# Antibody substitutions against a ribosome hibernation promoting factor

The target is ribosome hibernation promoting factor from Planctomycetota: MQLTVKSRHVEVPEEIRKYAETKASKLPRFLDRISAIEFVLDQESDLWTAELIVKVDRASDFVAKETGPDRYALIDSIVEKVERQLIRHKEKVKDHHPRQNH

The starting antibody Fv, numbered sequentially along each chain, is: VH: QVQLQQSGPELVKPGASVKISCKASGYTFTNYEMNWVKQRPGQGLEWIGRIIPLFGTANYSEKFKGKATLTADKSSSTAYMHLSSLTSVDSAVYFCARHPFKSKPTDDSDYWGQGTSVTVSS VL: DILLTQSPAILSVSPGERVSLSCRASQSVIFALHWYQQRTNGSPRPLIKYASLLESGIPSRFSGSGSGTDFTLNINSVESEDIADYFCQQDLLKTETFGAGTKLELK

Co-folded model of the target and the binder:
Amino acid sequence: MQLTVKSRHVEVPEEIRKYAETKASKLPRFLDRISAIEFVLDQESDLWTAELIVKVDRASDFVAKETGPDRYALIDSIVEKVERQLIRHKEKVKDHHPRQNH
Amino acid sequence: QVQLQQSGPELVKPGASVKISCKASGYTFTNYEMNWVKQRPGQGLEWIGRIIPLFGTANYSEKFKGKATLTADKSSSTAYMHLSSLTSVDSAVYFCARHPFKSKPTDDSDYWGQGTSVTVSS
Amino acid sequence: DILLTQSPAILSVSPGERVSLSCRASQSVIFALHWYQQRTNGSPRPLIKYASLLESGIPSRFSGSGSGTDFTLNINSVESEDIADYFCQQDLLKTETFGAGTKLELK
Repeated sequence: MQLTVKSRHVEVPEEIRKYAETKASKLPRFLDRISAIEFVLDQESDLWTAELIVKVDRASDFVAKETGPDRYALIDSIVEKVERQLIRHKEKVKDHHPRQNH
Repeated sequence: QVQLQQSGPELVKPGASVKISCKASGYTFTNYEMNWVKQRPGQGLEWIGRIIPLFGTANYSEKFKGKATLTADKSSSTAYMHLSSLTSVDSAVYFCARHPFKSKPTDDSDYWGQGTSVTVSS
Repeated sequence: DILLTQSPAILSVSPGERVSLSCRASQSVIFALHWYQQRTNGSPRPLIKYASLLESGIPSRFSGSGSGTDFTLNINSVESEDIADYFCQQDLLKTETFGAGTKLELK
């Protein structure tokens, strides 16, 4: 499983990279088949765009993207958005294939 | 106050099974994961596995697949570990430990139970 | 599984000494490296989370550093109450492992 933080146009400072990696480090506990976690952070004028892509074996990606002035707040927000998507996904899987004795 | 209260010592014979409980209080049980750790006398710590009560799902160390089964009861805020087919190498102290699993936990602190001693003797 | 190698296995010190305990991972764990103290007959006590964040109630003489594969726990001035076993633990992704520990003892 790969966890990467990259940018198409700027260097990602170590502090921001570490923050993003830390915030995403437990996402694989939400879903077993996660194969990659990718942050893309870019600056456009005075605003930053942050994208989180969670790749899953044999399934669609989970994606969140936001634009705003604060990189830390963007990372927090897109990680929470993906967490909610993963929780909803787990609830759907449970409903279609309910486990006994839960 | 967060507390993890484990069940008492077990003295059992080879081939038996045991079920250890870890009762949680002072926090929302489904907001955290519960880990289980083995420690043989004079030895280090071994991770057995984790259960996430919110999902009812568990992950295991390869060494403990088939030996340990983790369950959780949300209504009683209690995690359980069942150990099967006990032998002398299963004699150890077993700990439960609460860890956060979400990116923004209300309380980011780790808490450990007092340990449960299991002795397998003939 | 990610192997954690702790060194030294045993460290004998006098009170007041500065000590450094090493934990090396067989592959990168980024910051998912945590430190625990365990006194004789006690439960593991969390000291440091995510390589460098001091747990609540832990004295400031403890500090942690590192990322990736190389991590260090420092005790600035060892006190007699610090005599214990020290373990590193990684929890990156779905599986976790512990190092074998370092025993800190008095000379």

Every structure here is a prediction and every verdict on binding is drawn from those predictions, with nothing measured.

1. What does T to Y at heavy-chain position 57 do? The mutant ranks far worse than the starting design. Threonine only grazes target K90, whereas tyrosine rests against it and hydrogen bonds to target D32. Elsewhere, light-chain D91 loses its salt bridge to target K26. The bulky ring may disturb the wider fit, though the contacts do not clearly explain so large a drop.

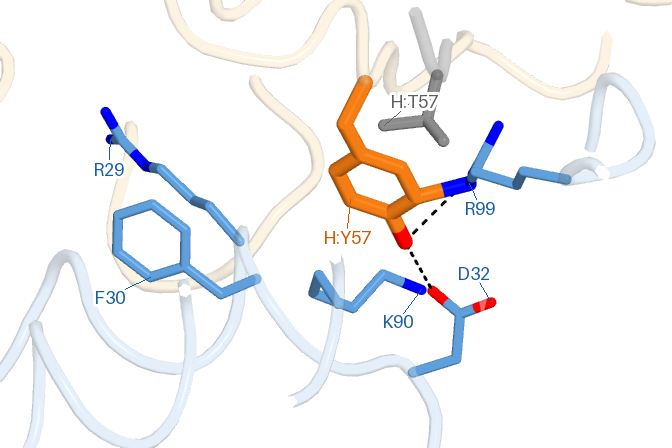
Heavy-chain T to Y at position 57, with the old side chain in gray, the new one in orange and target residues, including D32 and K90, in blue. These views use one predicted model apiece and draw its polar contacts as dashes; the text follows the consensus of the predictions, so the two can differ.

2. How does L to F at light-chain position 92 fare? It ranks better than the starting design and becomes the current lead. Leucine hardly reaches S25 on a target helix, while phenylalanine lies against it. The broader ring probably fills space that leucine leaves open.

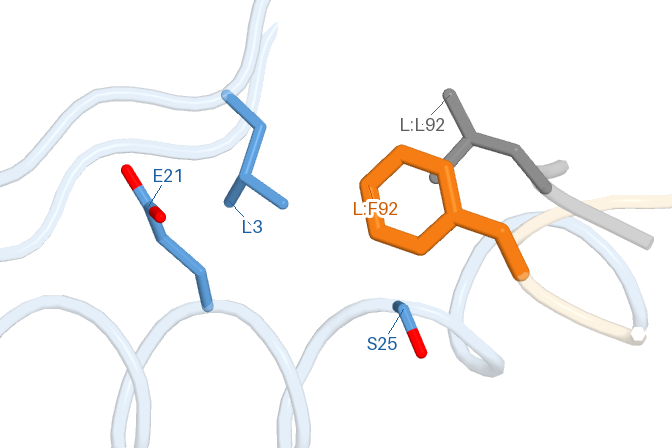
Light-chain L to F at position 92, with target L3, E21 and S25.

3. What comes of Y to S at light-chain position 50? The ranking is about level with the current lead, which keeps its tyrosine. That ring leans on target T22, and the much smaller serine makes no lasting contact with the target. This suggests the contact contributes little.

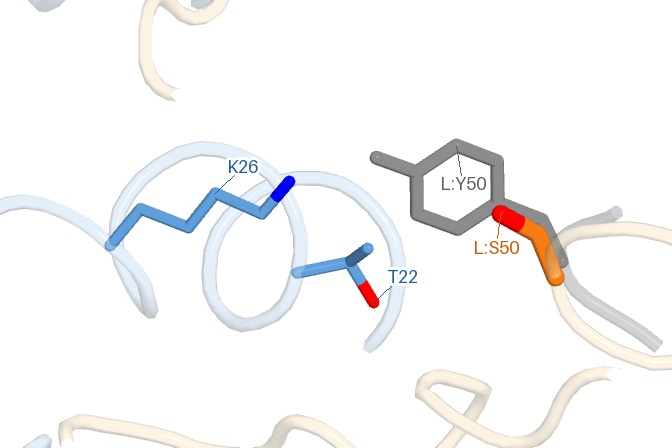
Light-chain Y to S at position 50, with target T22 and K26.

4. And F to L at heavy-chain position 101? By the model, binding is about as likely as before, so the substitution is not kept. Both side chains meet target F30, which apparently accepts a greasy partner with or without a ring. Light-chain F31 also gains contact with target T22, while light-chain D91 loses its salt bridge to target K26 and heavy-chain K74 is no longer close to the like-charged target K94.

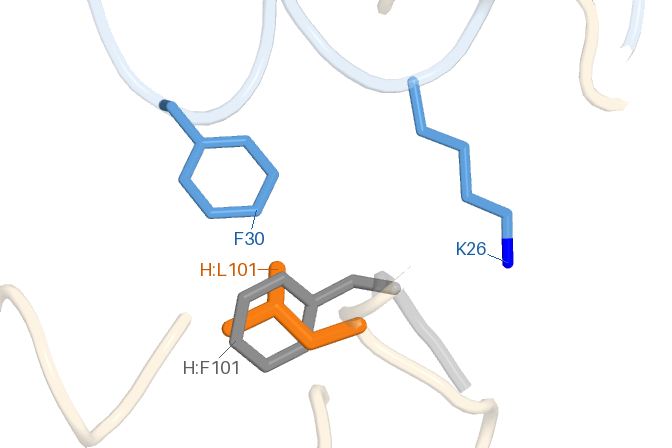
Heavy-chain F to L at position 101, with target K26 and F30.

5. What happens with S to T at heavy-chain position 103? The mutant ranks about the same, and serine stays. Serine hydrogen bonds to target K23 through its backbone, and to target E83 through both backbone and hydroxyl. Threonine keeps the E83 bonds, drops the K23 bond and touches target D76, while heavy-chain K104 gains a salt bridge to target E80. These small exchanges seem to balance out.

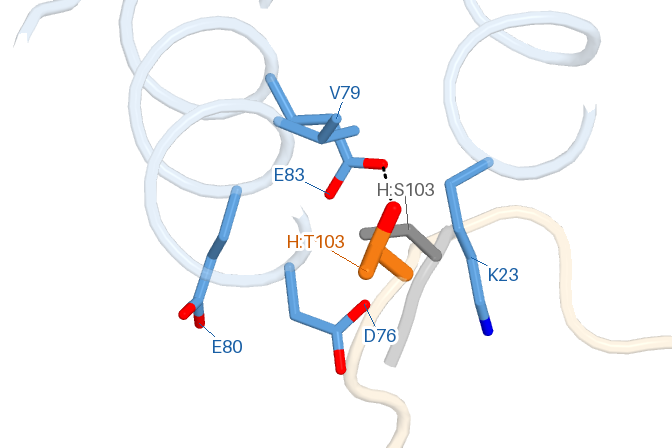
Heavy-chain S to T at position 103, with target K23, D76, V79, E80 and E83.

6. Where does F to L at light-chain position 31 leave the design? It is more likely to bind, by the model, and takes over as the current lead. Phenylalanine sits against target K18, while leucine reaches both K18 and T22, a helical turn apart. A smaller, branched side chain may nestle between them more easily than a flat ring.

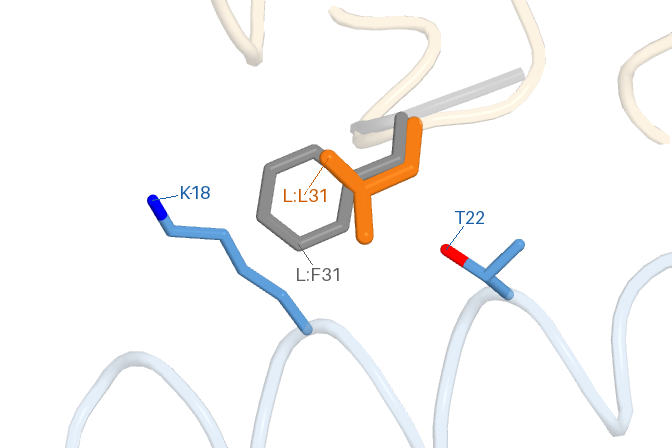
Light-chain F to L at position 31, with target K18 and T22.

7. What about S to R at heavy-chain position 103? This mutant ranks far worse than the current lead. Serine's hydrogen bonds to target K23 and E83 disappear, as does its contact with target V79. Arginine merely brushes target Y19, K23, D76 and E80. Although the acidic neighbors might seem to suit a positive charge, the site probably has room only for something compact, like serine or threonine.

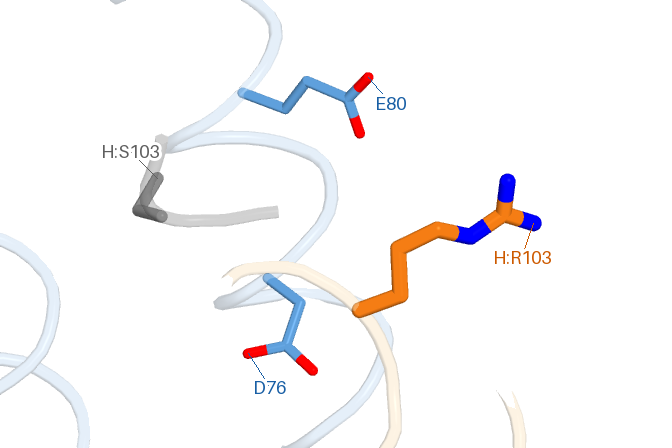
Heavy-chain S to R at position 103, with target D76 and E80 and the old binder overlaid on the new pose.

8. How does the model respond to E to R at light-chain position 96? It rates the mutant less likely to bind, so glutamate stays. Glutamate forms a salt bridge with target R29, and arginine puts a positive charge beside it instead. That repulsion plausibly outweighs a salt bridge gained between heavy-chain K104 and target E80 and a hydrogen bond gained between light-chain Y50 and target K26.

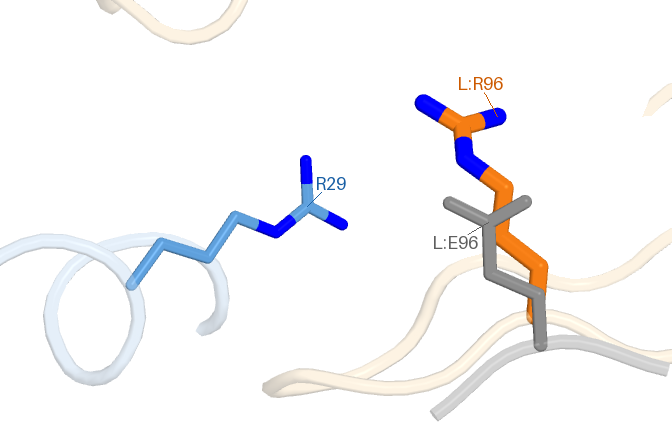
Light-chain E to R at position 96, with target R29.

9. What is the effect of F to I at heavy-chain position 55? The ranking hardly moves, and the current lead stands. Isoleucine covers the same target residues as phenylalanine, F30, I87 and K90, so hydrophobic character seems to matter more than the ring. On the light chain, D91 moves its salt bridge from target K26 to R29, E96 loses its own bridge to R29, and K94 comes to rest against that arginine.

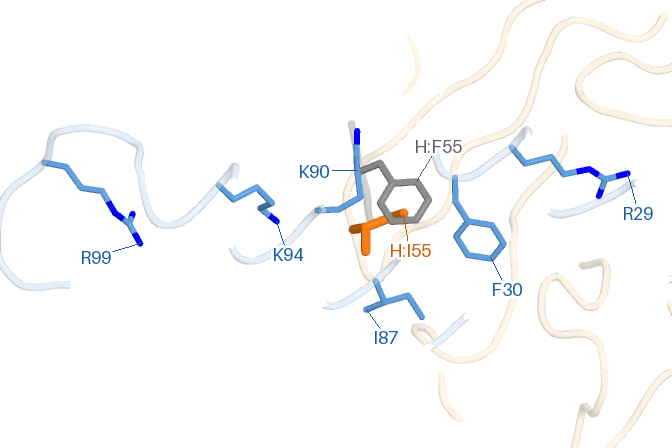
Heavy-chain F to I at position 55, with target residues including F30, I87 and K90.

10. How does L to K at heavy-chain position 54 turn out? The mutant is far less likely to bind, by the model. Lysine keeps leucine's contact with target I87 and adds a salt bridge to target E91. Heavy-chain K102 and light-chain Y50 gain contacts too, but light-chain L93 loses a backbone-to-backbone hydrogen bond with target S25. The contacts leave the size of the drop unexplained, though a charge may be costly beside hydrophobic I87.

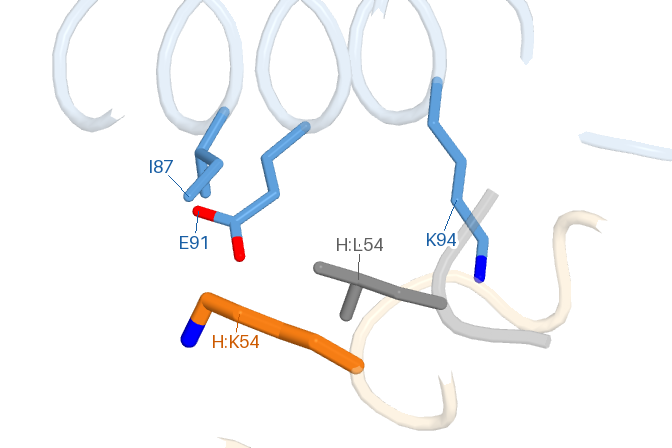
Heavy-chain L to K at position 54, with target I87, E91 and K94.

11. What follows from L to I at light-chain position 93? It ranks about even with the current lead and is not adopted. Both isomers touch target M1 and hydrogen bond to target R29 through the backbone. Isoleucine gives up leucine's contact and backbone bond with target S25 for contact with P28, and light-chain E96 loses its bridge to R29. Either shape appears acceptable here.

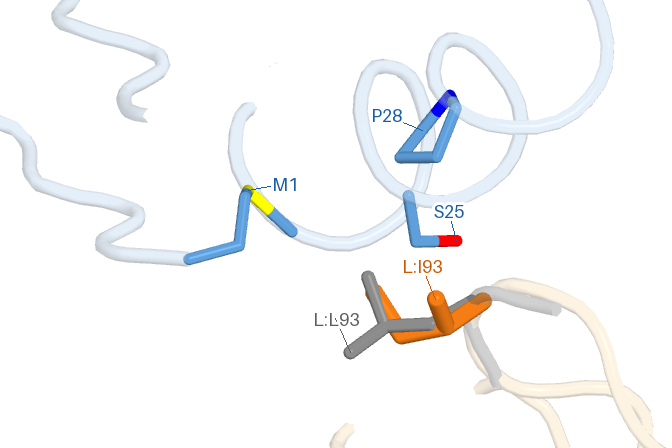
Light-chain L to I at position 93, with target M1, S25 and P28.

12. What does I to V at light-chain position 30 bring? The mutant ranks better and becomes the current lead. Valine lies against target K18 and E21, just as isoleucine does, so the contacts do not explain the gain. Being one carbon smaller may let it sit more comfortably against the helix.

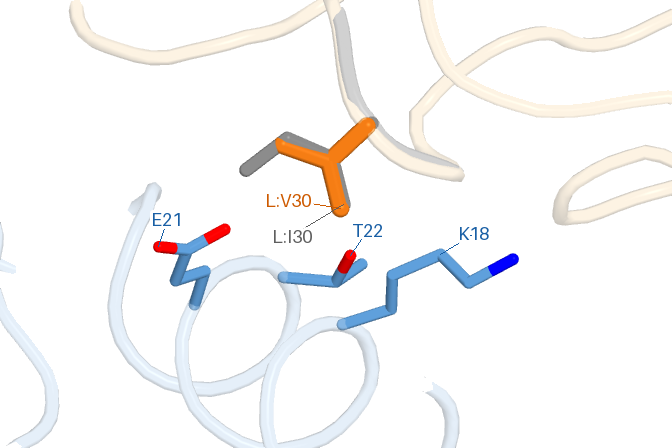
Light-chain I to V at position 30, with target K18, E21 and T22.

13. How about F to M at heavy-chain position 55? Binding is about equally likely, by the model, and phenylalanine remains. Methionine preserves the contacts with target F30, I87 and K90 and adds a backbone hydrogen bond to K90. Heavy-chain T57 gains a bond to the backbone of target R29, and the light-chain salt bridges rearrange as they do with isoleucine. This patch seems to accept hydrophobic side chains of several shapes.

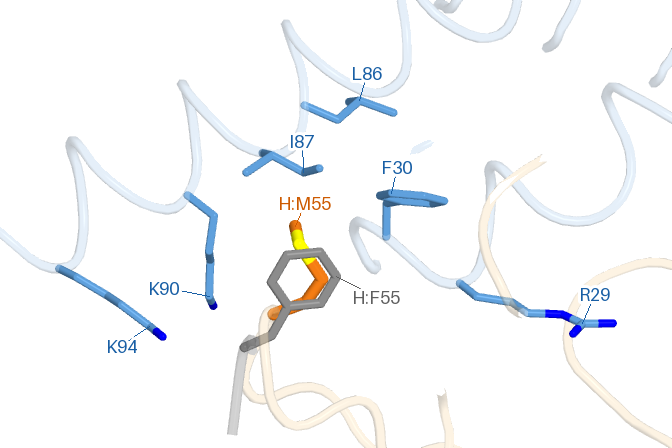
Heavy-chain F to M at position 55, with target residues including F30, I87 and K90.

14. And F to E at heavy-chain position 55? The design ranks far worse than the current lead. Phenylalanine's contacts with target F30, I87 and K90 give way to just a backbone hydrogen bond to target K94. Heavy-chain L54 also leaves target I87, and heavy-chain S103 loses its backbone bond to target E83, although light-chain D91 gains a bridge to target R29. A carboxylate probably cannot replace a greasy side chain here, even with lysines nearby.

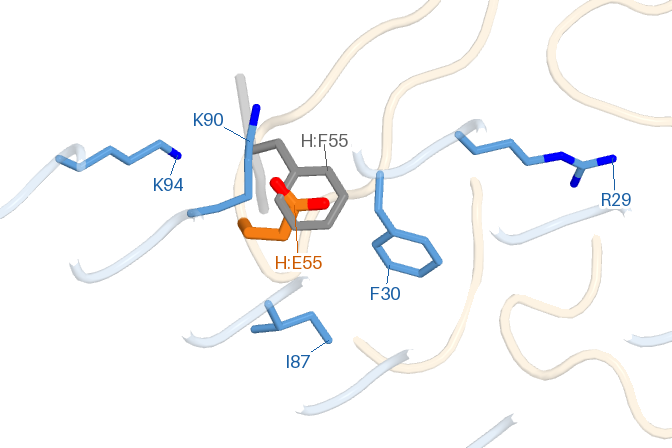
Heavy-chain F to E at position 55, with target residues including F30, I87, K90 and K94.

15. What happens with E to D at heavy-chain position 33? By the model, this mutant is much less likely to bind, and it is dropped. Glutamate forms a salt bridge with target R29, but aspartate holds no stable contact with the target, and the bridge from light-chain E96 to R29 goes too. The charge is unchanged, so the likely problem is reach: aspartate is one methylene shorter.

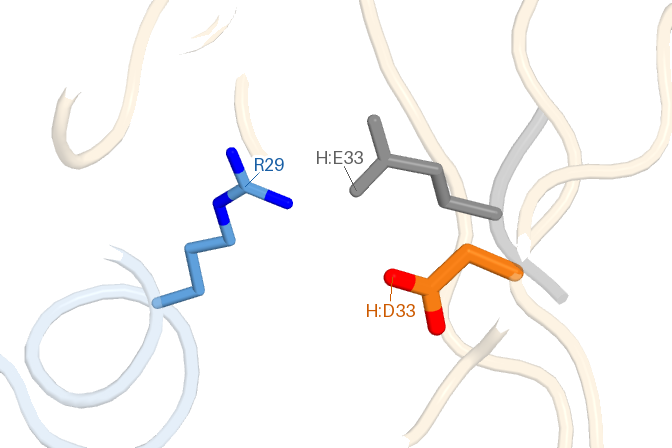
Heavy-chain E to D at position 33, with target R29.

16. Where does N to I at heavy-chain position 59 land? It ranks about the same as the current lead, which is retained. Asparagine only skims target D32, and isoleucine has no consistent partner on the target. Light-chain K94 trades its salt bridge with D32 for a hydrogen bond to that residue's backbone, and heavy-chain S103 gains contact with target V79. Position 59 appears peripheral.

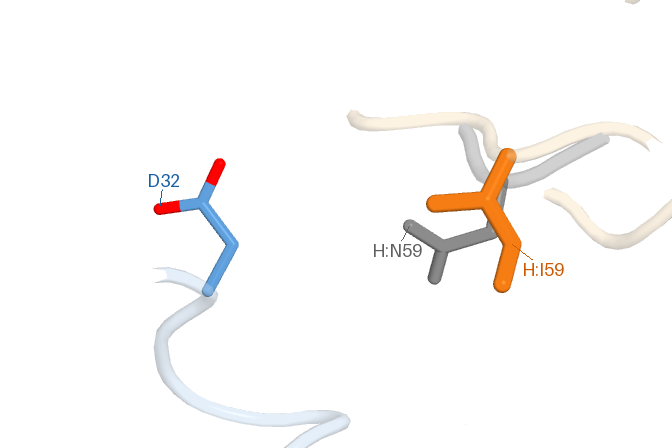
Heavy-chain N to I at position 59, with target D32.

17. How does F to L at heavy-chain position 101 fare now that the light chain carries V30 and L31? The ranking is again essentially unchanged, so phenylalanine stays. Leucine takes over the contact with target F30, and heavy-chain K102 comes against target E83. Light-chain D91 and E96 lose their salt bridges to target K26 and R29, respectively, which suggests that neither is indispensable.

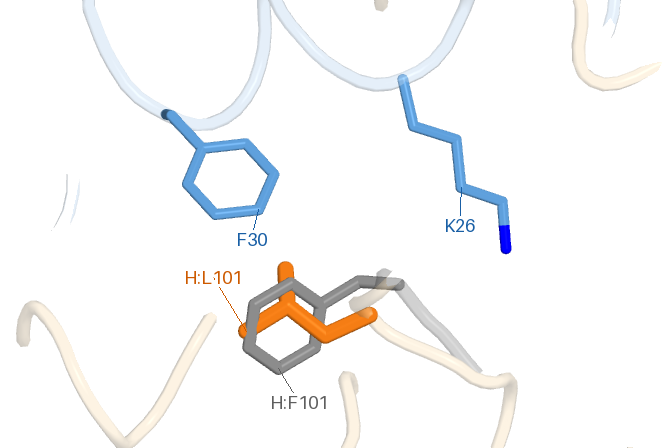
Heavy-chain F to L at position 101, shown beside target K26 and F30.

18. What does S to T at heavy-chain position 103 do in this same background? The mutant ranks alongside the current lead without replacing it. Threonine keeps the backbone hydrogen bond to target E83 but loses serine's side-chain bond to it and the backbone bond to target K23. It fits against target V79, E80 and E83, while heavy-chain K104 reaches target D76. The added contact may offset the lost bonds.

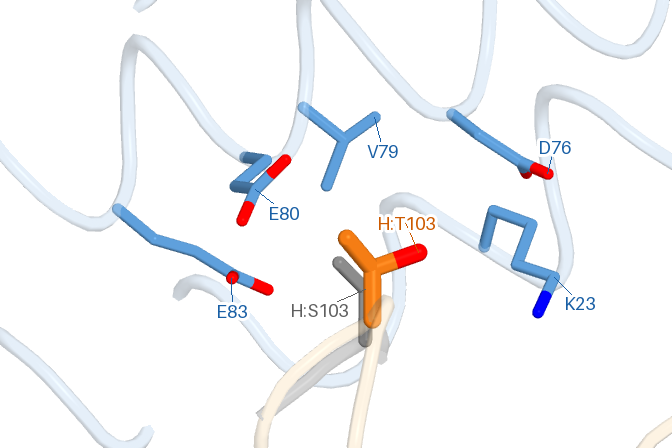
Heavy-chain S to T at position 103, shown among target K23, D76, V79, E80 and E83.

The best design overall ranks far better than the start and has a confidently predicted interface. It carries three light-chain substitutions, I to V at position 30, F to L at position 31 and L to F at position 92.

Its sequence is: VH: QVQLQQSGPELVKPGASVKISCKASGYTFTNYEMNWVKQRPGQGLEWIGRIIPLFGTANYSEKFKGKATLTADKSSSTAYMHLSSLTSVDSAVYFCARHPFKSKPTDDSDYWGQGTSVTVSS VL: DILLTQSPAILSVSPGERVSLSCRASQSVVLALHWYQQRTNGSPRPLIKYASLLESGIPSRFSGSGSGTDFTLNINSVESEDIADYFCQQDFLKTETFGAGTKLELK

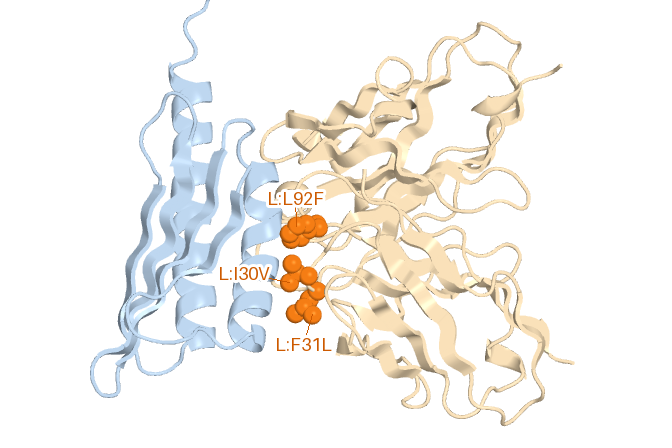
The whole final complex, with the target in pale blue, the binder in pale orange and the side chains that differ from the start as orange spheres.

So what does this target want from a binder? The predictions favor acidic side chains around target R29: a full-length glutamate at heavy-chain position 33, and glutamate over arginine at light-chain position 96. On the patch formed by target F30, I87 and K90, they favor hydrophobic residues, with L at heavy-chain position 54, F, I or M at 55, and F or L at 101. Heavy-chain position 103 suits a small S or T whose backbone can hydrogen bond to target E83.

Along the target helix from K18 to S25, the predictions favor compact V and L at light-chain positions 30 and 31 and a broader F at 92, with L or I at 93. They argue against K at heavy-chain position 54, E at 55, Y at 57 and R at 103, and against shortening heavy-chain E33, even where a substitution offers a new hydrogen bond or salt bridge.